# Reshaping a minibinder for the serine hydrolase FSH

The starting design was a 64-residue minibinder that lay against its target, the serine hydrolase FSH from Pentapetalae, mainly through one helix and a short strand. Every structure and change in binding described here was computed, with nothing measured in the lab.

Target sequence: MENQIQLEKPRILCLHGSRSSGLILRNEIQNRWPETVLEKLDLVFLNGAYPVQGKSGVEELYDPPYYEWFQANVDFSEFTNFEECVAYIEDYMANNGPFDGFLGFSQGAVLTAALPGMQNEN

Starting binder: MEELLEEIEEILKESKEEGKEVANDKEKRKEFMKRIARRMLKVFDEMDEEDAEEVFIFLPLRDR

The predicted pose of the binder on its target:
Amino acid sequence: MENQIQLEKPRILCLHGSRSSGLILRNEIQNRWPETVLEKLDLVFLNGAYPVQGKSGVEELYDPPYYEWFQANVDFSEFTNFEECVAYIEDYMANNGPFDGFLGFSQGAVLTAALPGMQNEN
Amino acid sequence: MEELLEEIEEILKESKEEGKEVANDKEKRKEFMKRIARRMLKVFDEMDEEDAEEVFIFLPLRDR
Repeated sequence: MENQIQLEKPRILCLHGSRSSGLILRNEIQNRWPETVLEKLDLVFLNGAYPVQGKSGVEELYDPPYYEWFQANVDFSEFTNFEECVAYIEDYMANNGPFDGFLGFSQGAVLTAALPGMQNEN
Repeated sequence: MEELLEEIEEILKESKEEGKEVANDKEKRKEFMKRIARRMLKVFDEMDEEDAEEVFIFLPLRDR
């Protein structure tokens, strides 16, 4: 049970939702996902680059700090900090990799879907 | 809900295929990533909040 192979659980970079945090995402996953799944993965949680103030969807359950990856306007036609966010994630992976995959929730899932443009040739 | 999940799967398939095509063009890559992100944001915007809270996306980088 404690004697698993030391070399290779897949190492997964986890991306939290808007106005949330890596710690919050970790707690949500640990509380809601089966241990049989969690024990097979090496989950690494990254905070968005931009601390946020004010209301969060999780502030009744979790204390700050909260973070953001990027912002988009109401019709999603314009982004703020999107390219910077991508560069931030790429830099983290270069310094802390290798990673075998991504796991994203909400805004993090949006990024996860877009990341093949980054990963294929970096 | 099921139709929205199928749309997400379509978006992910297109992302993986087009990502290979734009890899060497920084401006096309920027537009590609924003286009994918916009499509995903619209899908989440159409979901009930209760359903959206159950959606996680896992993207493996290699077959390992």

The binder's second helix covered a largely hydrophobic target surface that included F76, F79, F82, V110, A113 and A114. Its strand formed backbone hydrogen bonds with target F102 and G104, while binder F56 nestled among target I29, W33, L103 and F105. Each trial began from the best design so far, called the parent.

## Trial 1: I36V/L41I

Let's talk about I36V/L41I, in the second helix. Binder I36 touched target A113 and A114, and binder L41 touched target F76, F79 and V110. The pair made little difference to predicted binding and was not kept. Both new side chains held the same partners, suggesting some tolerance for similar hydrophobic shapes.

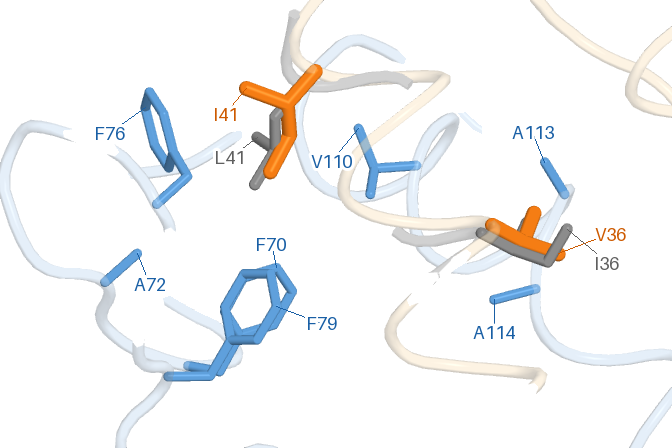
I36V/L41I near target F76, F79, V110, A113 and A114, with old side chains gray, new ones orange and target residues blue. Only one of the repeated predictions is pictured each time, with dashes for its possible hydrogen bonds; some don't hold up in repeat predictions, and the text doesn't count them.

## Trial 2: F44H

Binder F44, further along that helix, rested against target A109 and V110. The F44H variant was predicted to bind less well and was dropped. Histidine hydrogen-bonded to target S106 but left both hydrophobic partners, probably a poor exchange.

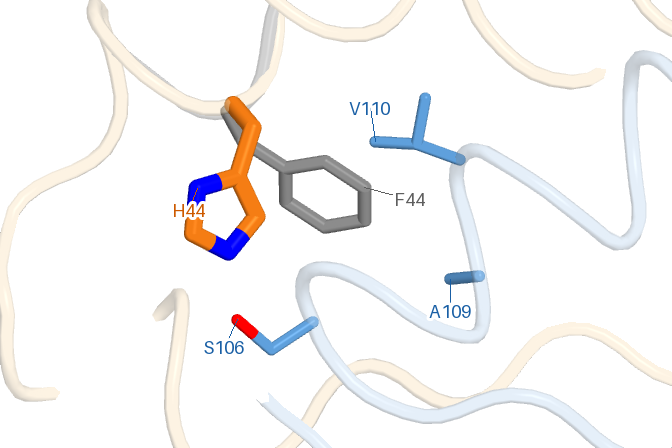
F44H beside target S106, A109 and V110.

## Trial 3: I57M/F58V/R62H

On the binder's strand, I57 touched target A109 and T112, and F58 touched target I12. In the following loop, R62 grazed target D100. The computed effect was unfavorable, so the parent stayed. Methionine kept the backbone bond and reached target A113, while valine traded target I12 for L103. Either strand substitution might have spoiled the fit, though neither was tested alone.

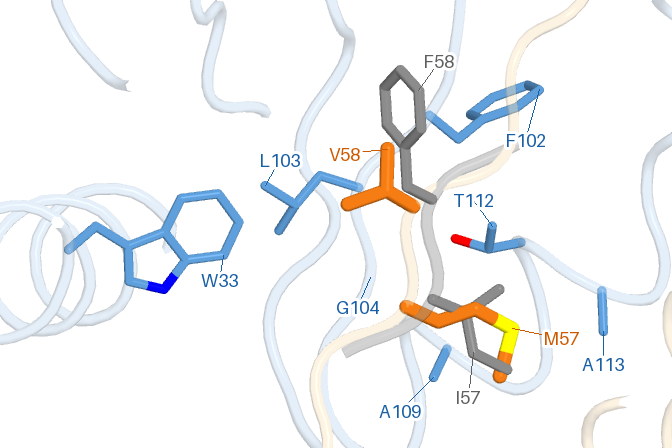
I57M and F58V with target L103, G104, A109, T112 and A113.

## Trial 4: L12Y/L61W

Next came L12Y/L61W. Binder L12, in the first helix, touched target A113, while binder loop residue L61 lay along target D100, G101 and F102. The pair hurt predicted binding and was discarded. Tryptophan added target M93, F99 and Q119, but tyrosine found no stable partner, and the second helix lost contact with target G117. Those losses may have outweighed the gains.

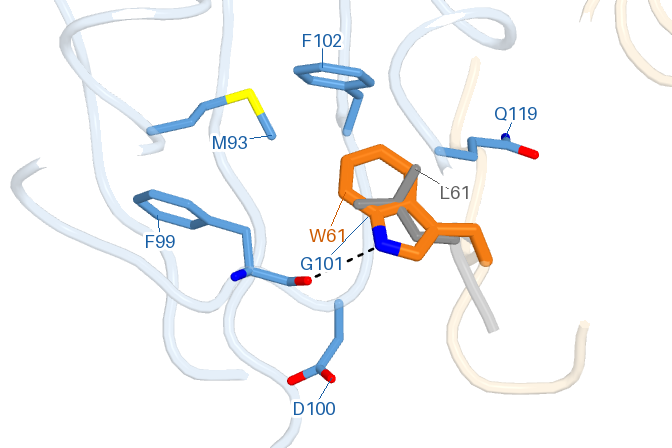
L61W among target M93, F99, D100, F102 and Q119.

## Trial 5: V55Q

Binder V55, in the loop before the strand, only brushed target G104, F105 and S106. The V55Q variant was expected to bind about as well as the parent, which stayed. Glutamine formed hydrogen bonds with target S106, perhaps only repaying the cost of taking polar groups out of water.

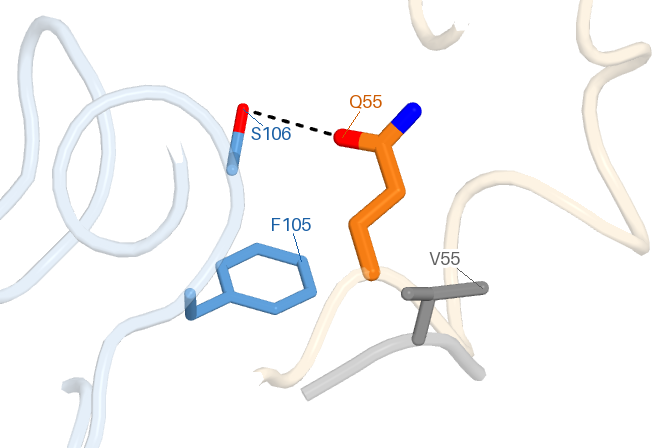
V55Q beside target F105 and S106.

## Trial 6: K34G/A37Y/F56D

Binder K34 and A37 both met target F79 and F82, and the lysine formed a salt bridge with target E83. Binder F56 occupied the hydrophobic patch around target W33. The modelled effect was strongly unfavorable, and the variant was rejected. It could not be placed reliably on the target, so its contacts were unknown. Glycine in a helix, crowding by tyrosine and a charge in an oily patch were all plausible causes.

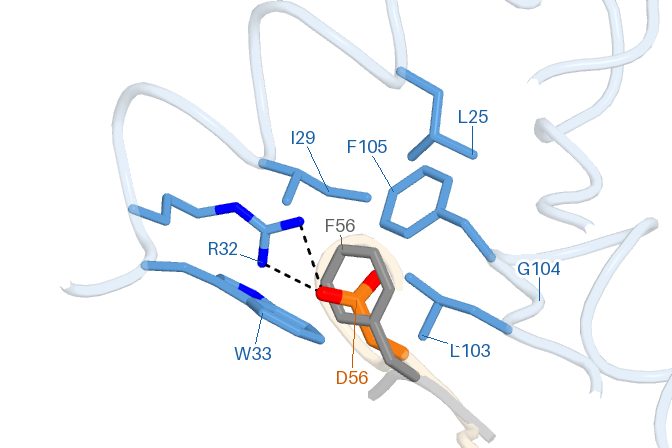
F56D with target I29, W33, L103 and F105.

## Trial 7: I57V/R62K/R64Y

Consider I57V/R62K/R64Y. Binder I57 sat against target A109 and T112, while in the binder's tail R62 skimmed target D100 and R64 had no settled partner. The combination helped predicted binding and became the parent. Contacts at all three positions stayed alike, and binder R29 gained target M118. So small a change did not clearly explain the result.

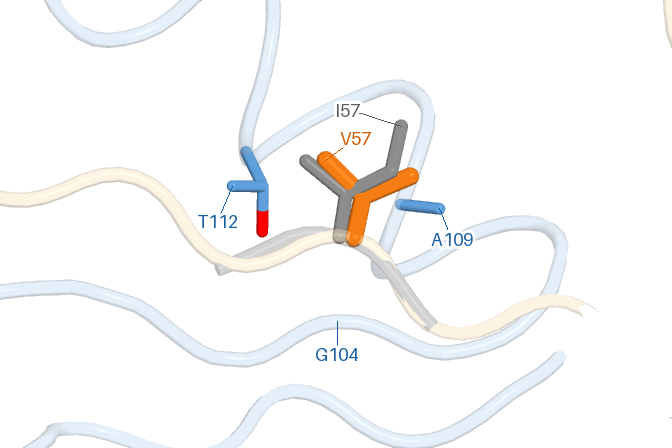
I57V beside target G104, A109 and T112.

## Trial 8: K30R/I36V/R38F

In the binder's second helix, K30 touched target E83, I36 met target A113 and A114, and R38 hydrogen-bonded to the backbone of target F76. This variant was predicted to leave binding much as it was and was not adopted. The new arginine formed a salt bridge with target E90, while phenylalanine stayed against target F76 without the hydrogen bond. Gain and loss may have cancelled.

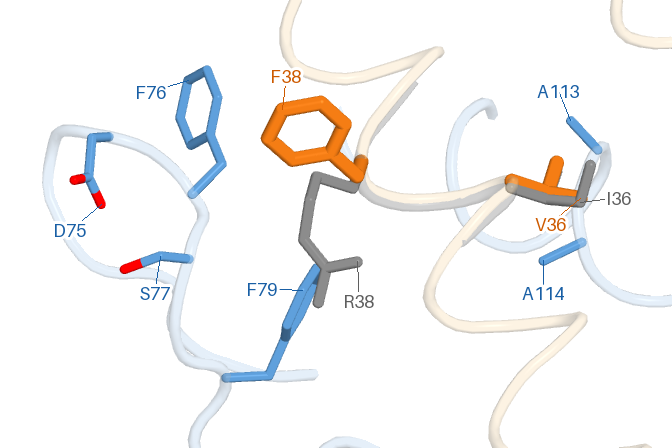
R38F and I36V near target F76, F79, A113 and A114.

## Trial 9: R38F/M40F/V55I

Binder R38 held the backbone of target F76, binder M40 lay on target V110 and A113, and binder V55 sat loosely by target F105. The predicted effect was unfavorable, leaving the parent in place. The bond to target F76 vanished again, binder F40 kept methionine's partners, and isoleucine made only glancing contact. Since R38F had been tolerated in trial 8, the rigid ring at position 40 was a reasonable but unproven suspect.

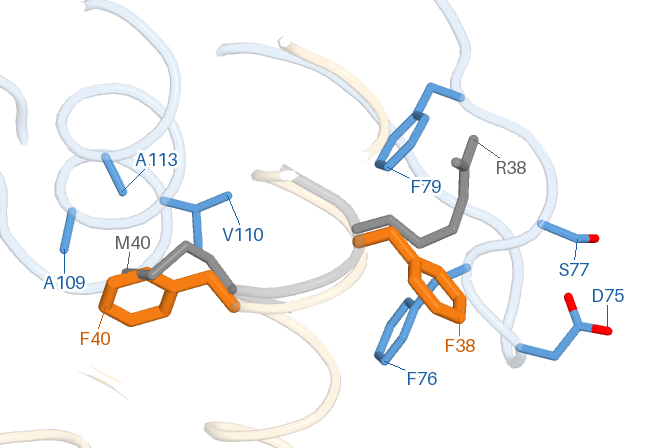
M40F and R38F with target F76, F79, V110 and A113.

## Trial 10: F32V/L61M

Let's turn to F32V/L61M. Binder F32, in the second helix, touched target G117, and binder L61 lay along target D100 through F102. Computed binding hardly changed, and the parent stayed. Methionine reached target M93 and Q119, but valine lost its hold on the target, possibly offsetting any benefit.

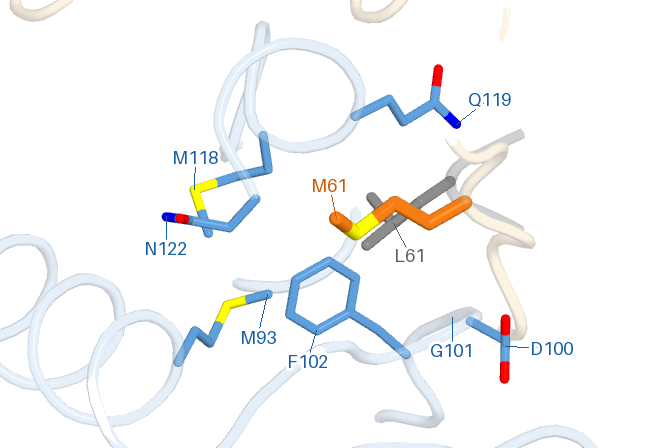
L61M among target M93, D100, G101, F102 and Q119.

## Trial 11: K16I/M33R

Binder K16, in the first helix, grazed target P116. In the second, M33 contacted target F82, V86, A114 and G117. The K16I/M33R variant was predicted to bind better and was carried forward.

Isoleucine remained peripheral. Arginine kept most of methionine's packing while adding a salt bridge to target E90 and hydrogen bonds to the backbone of target A114 and L115. Its hydrocarbon stem and charged tip probably suited this mixed surface, although it was never tested alone.

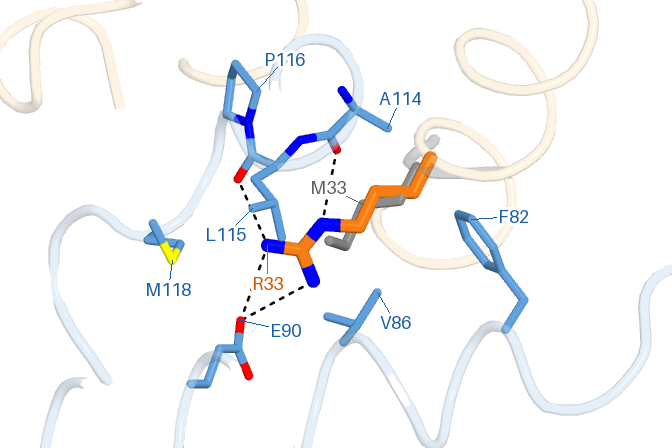
M33R with target F82, V86, E90, A114 and L115.

## Trial 12: L61A

Binder L61 now touched target F99 through F102 and made a backbone hydrogen bond with target D100. The modelled effect of L61A was favorable, making this the new parent. Alanine kept that bond, while binder F58, L59 and Y64 gained target G101, F102 and M93, respectively. A smaller side chain seemingly let its neighbors settle closer.

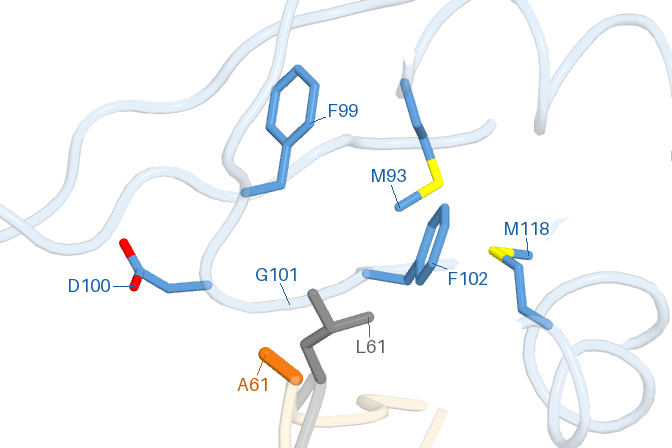
L61A near target M93, F99, D100, G101 and F102.

## Trial 13: A52V/F56L/L59A

Now for A52V/F56L/L59A. Binder A52, in the third helix, brushed target F105. Binder F56 filled the patch around target W33, and strand residue L59 touched target F102, T112 and P116. Together the substitutions hurt predicted binding and were dropped. Valine reached target S106, but leucine lost target L25 and I29, and alanine lost its packing against target F102. Thinner hydrophobic coverage may have contributed, as may the bulkier valine.

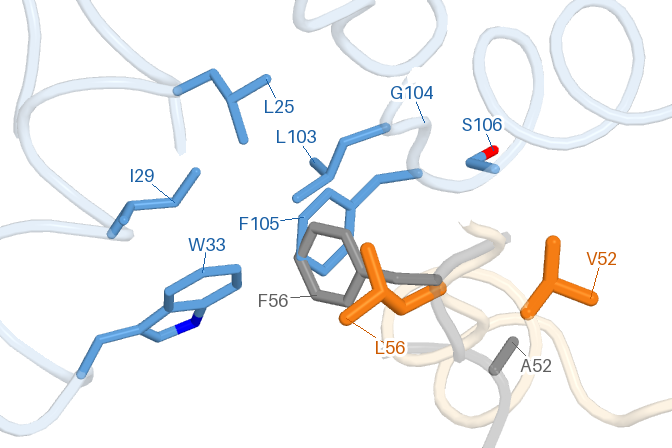
F56L and A52V with target L25, I29, W33, F105 and S106.

## Trial 14: F32G/V57R

Binder F32 by now only skimmed target A114 and P116, while binder V57 sat against target A109 and T112. The F32G/V57R variant was expected to bind far less well and was rejected. Arginine kept the strand's backbone bond but lost target T112, and binder R33 lost its bridge to target E90. Likely causes were a long, charged residue in a snug site and a helix loosened by glycine.

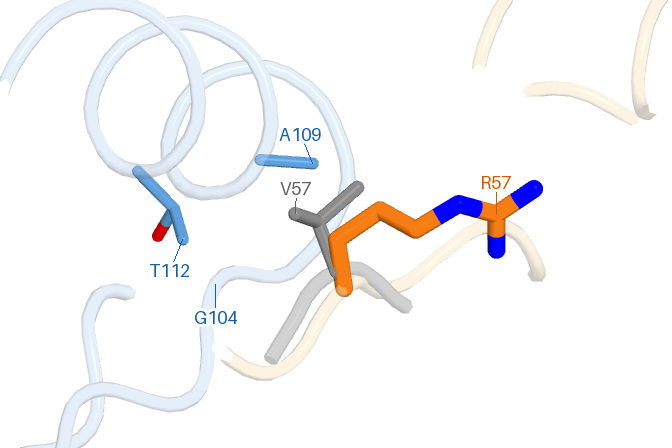
V57R beside target G104, A109 and T112.

## Trial 15: A52V/D63V

Binder A52 lay at the edge of target F105, and tail residue D63 at the edge of target P116. The computed effect was strongly unfavorable, so the parent stayed. Both valines made only light contact, and binder F56 lost target L25 amid other small shifts. The contacts did not account for so large a drop.

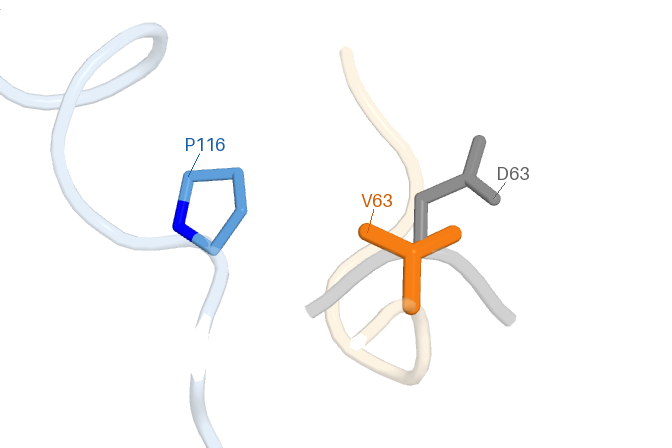
D63V beside target P116.

## Trial 16: K30M/E54K/D63V

Let's look at K30M/E54K/D63V. Binder K30 touched target E83, binder E54 formed a salt bridge from the third helix to target R32, and binder D63 grazed target P116. Predicted binding stayed about the same, and the set was not kept. Methionine added target F82 and V86, perhaps balancing the lost salt bridge. D63V was tolerated here, which cast suspicion on A52V in the previous trial.

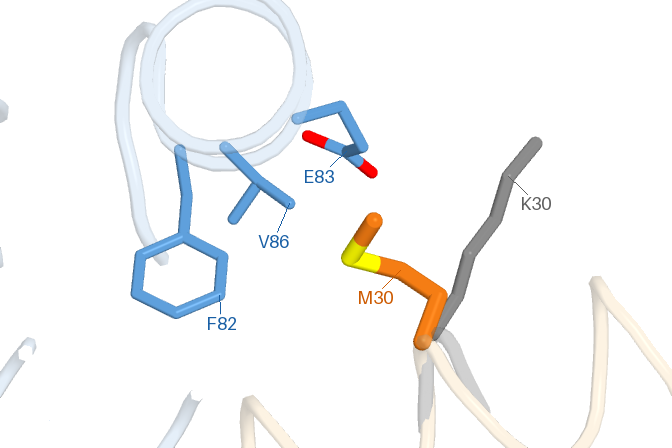
K30M with target F82, E83 and V86.

## The final design: K16I/M33R/I57V/L61A/R62K/R64Y

The best design came from trial 12 and also carried the substitutions of trials 7 and 11. It was predicted to bind far better than the start, with a confidently modelled interface. Binder Y64, initially without a partner, now lay against target M93, G101, F102 and M118.

Final binder: MEELLEEIEEILKESIEEGKEVANDKEKRKEFRKRIARRMLKVFDEMDEEDAEEVFVFLPAKDY

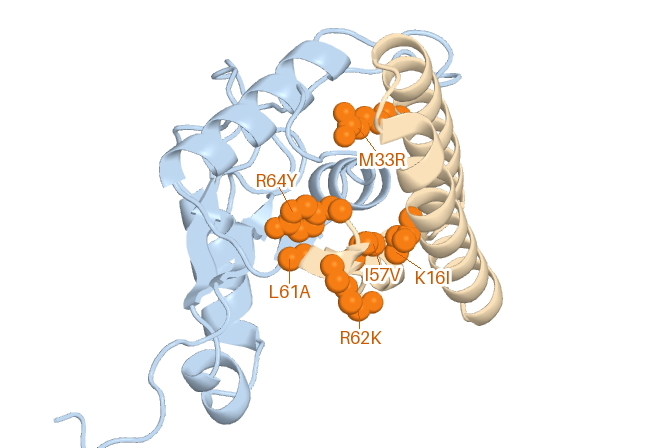
The final complex, with the target pale blue, the binder pale orange and the substituted side chains as orange spheres.

## What this target wants

The predictions favored a hydrophobic helix face, with binder positions 36, 37, 40, 41 and 44 covering the target around F79, V110 and A113, and phenylalanine preferred over histidine at 44. They also favored a strand paired with target F102 and G104. The best design used an aromatic ring at binder position 56, compact valine at 57, and larger hydrophobic residues at 58 and 59. Arginine at 33 appeared to suit target E90 and the nearby backbone, while alanine at 61 was the only gain shown by a lone substitution.

The predictions disfavored combinations that put charge at binder positions 56 or 57, glycine in the second helix, or valine at 52. Added contacts alone were a poor guide, and the favored designs preserved the hydrophobic packing and backbone pairing while leaving the tail room to settle.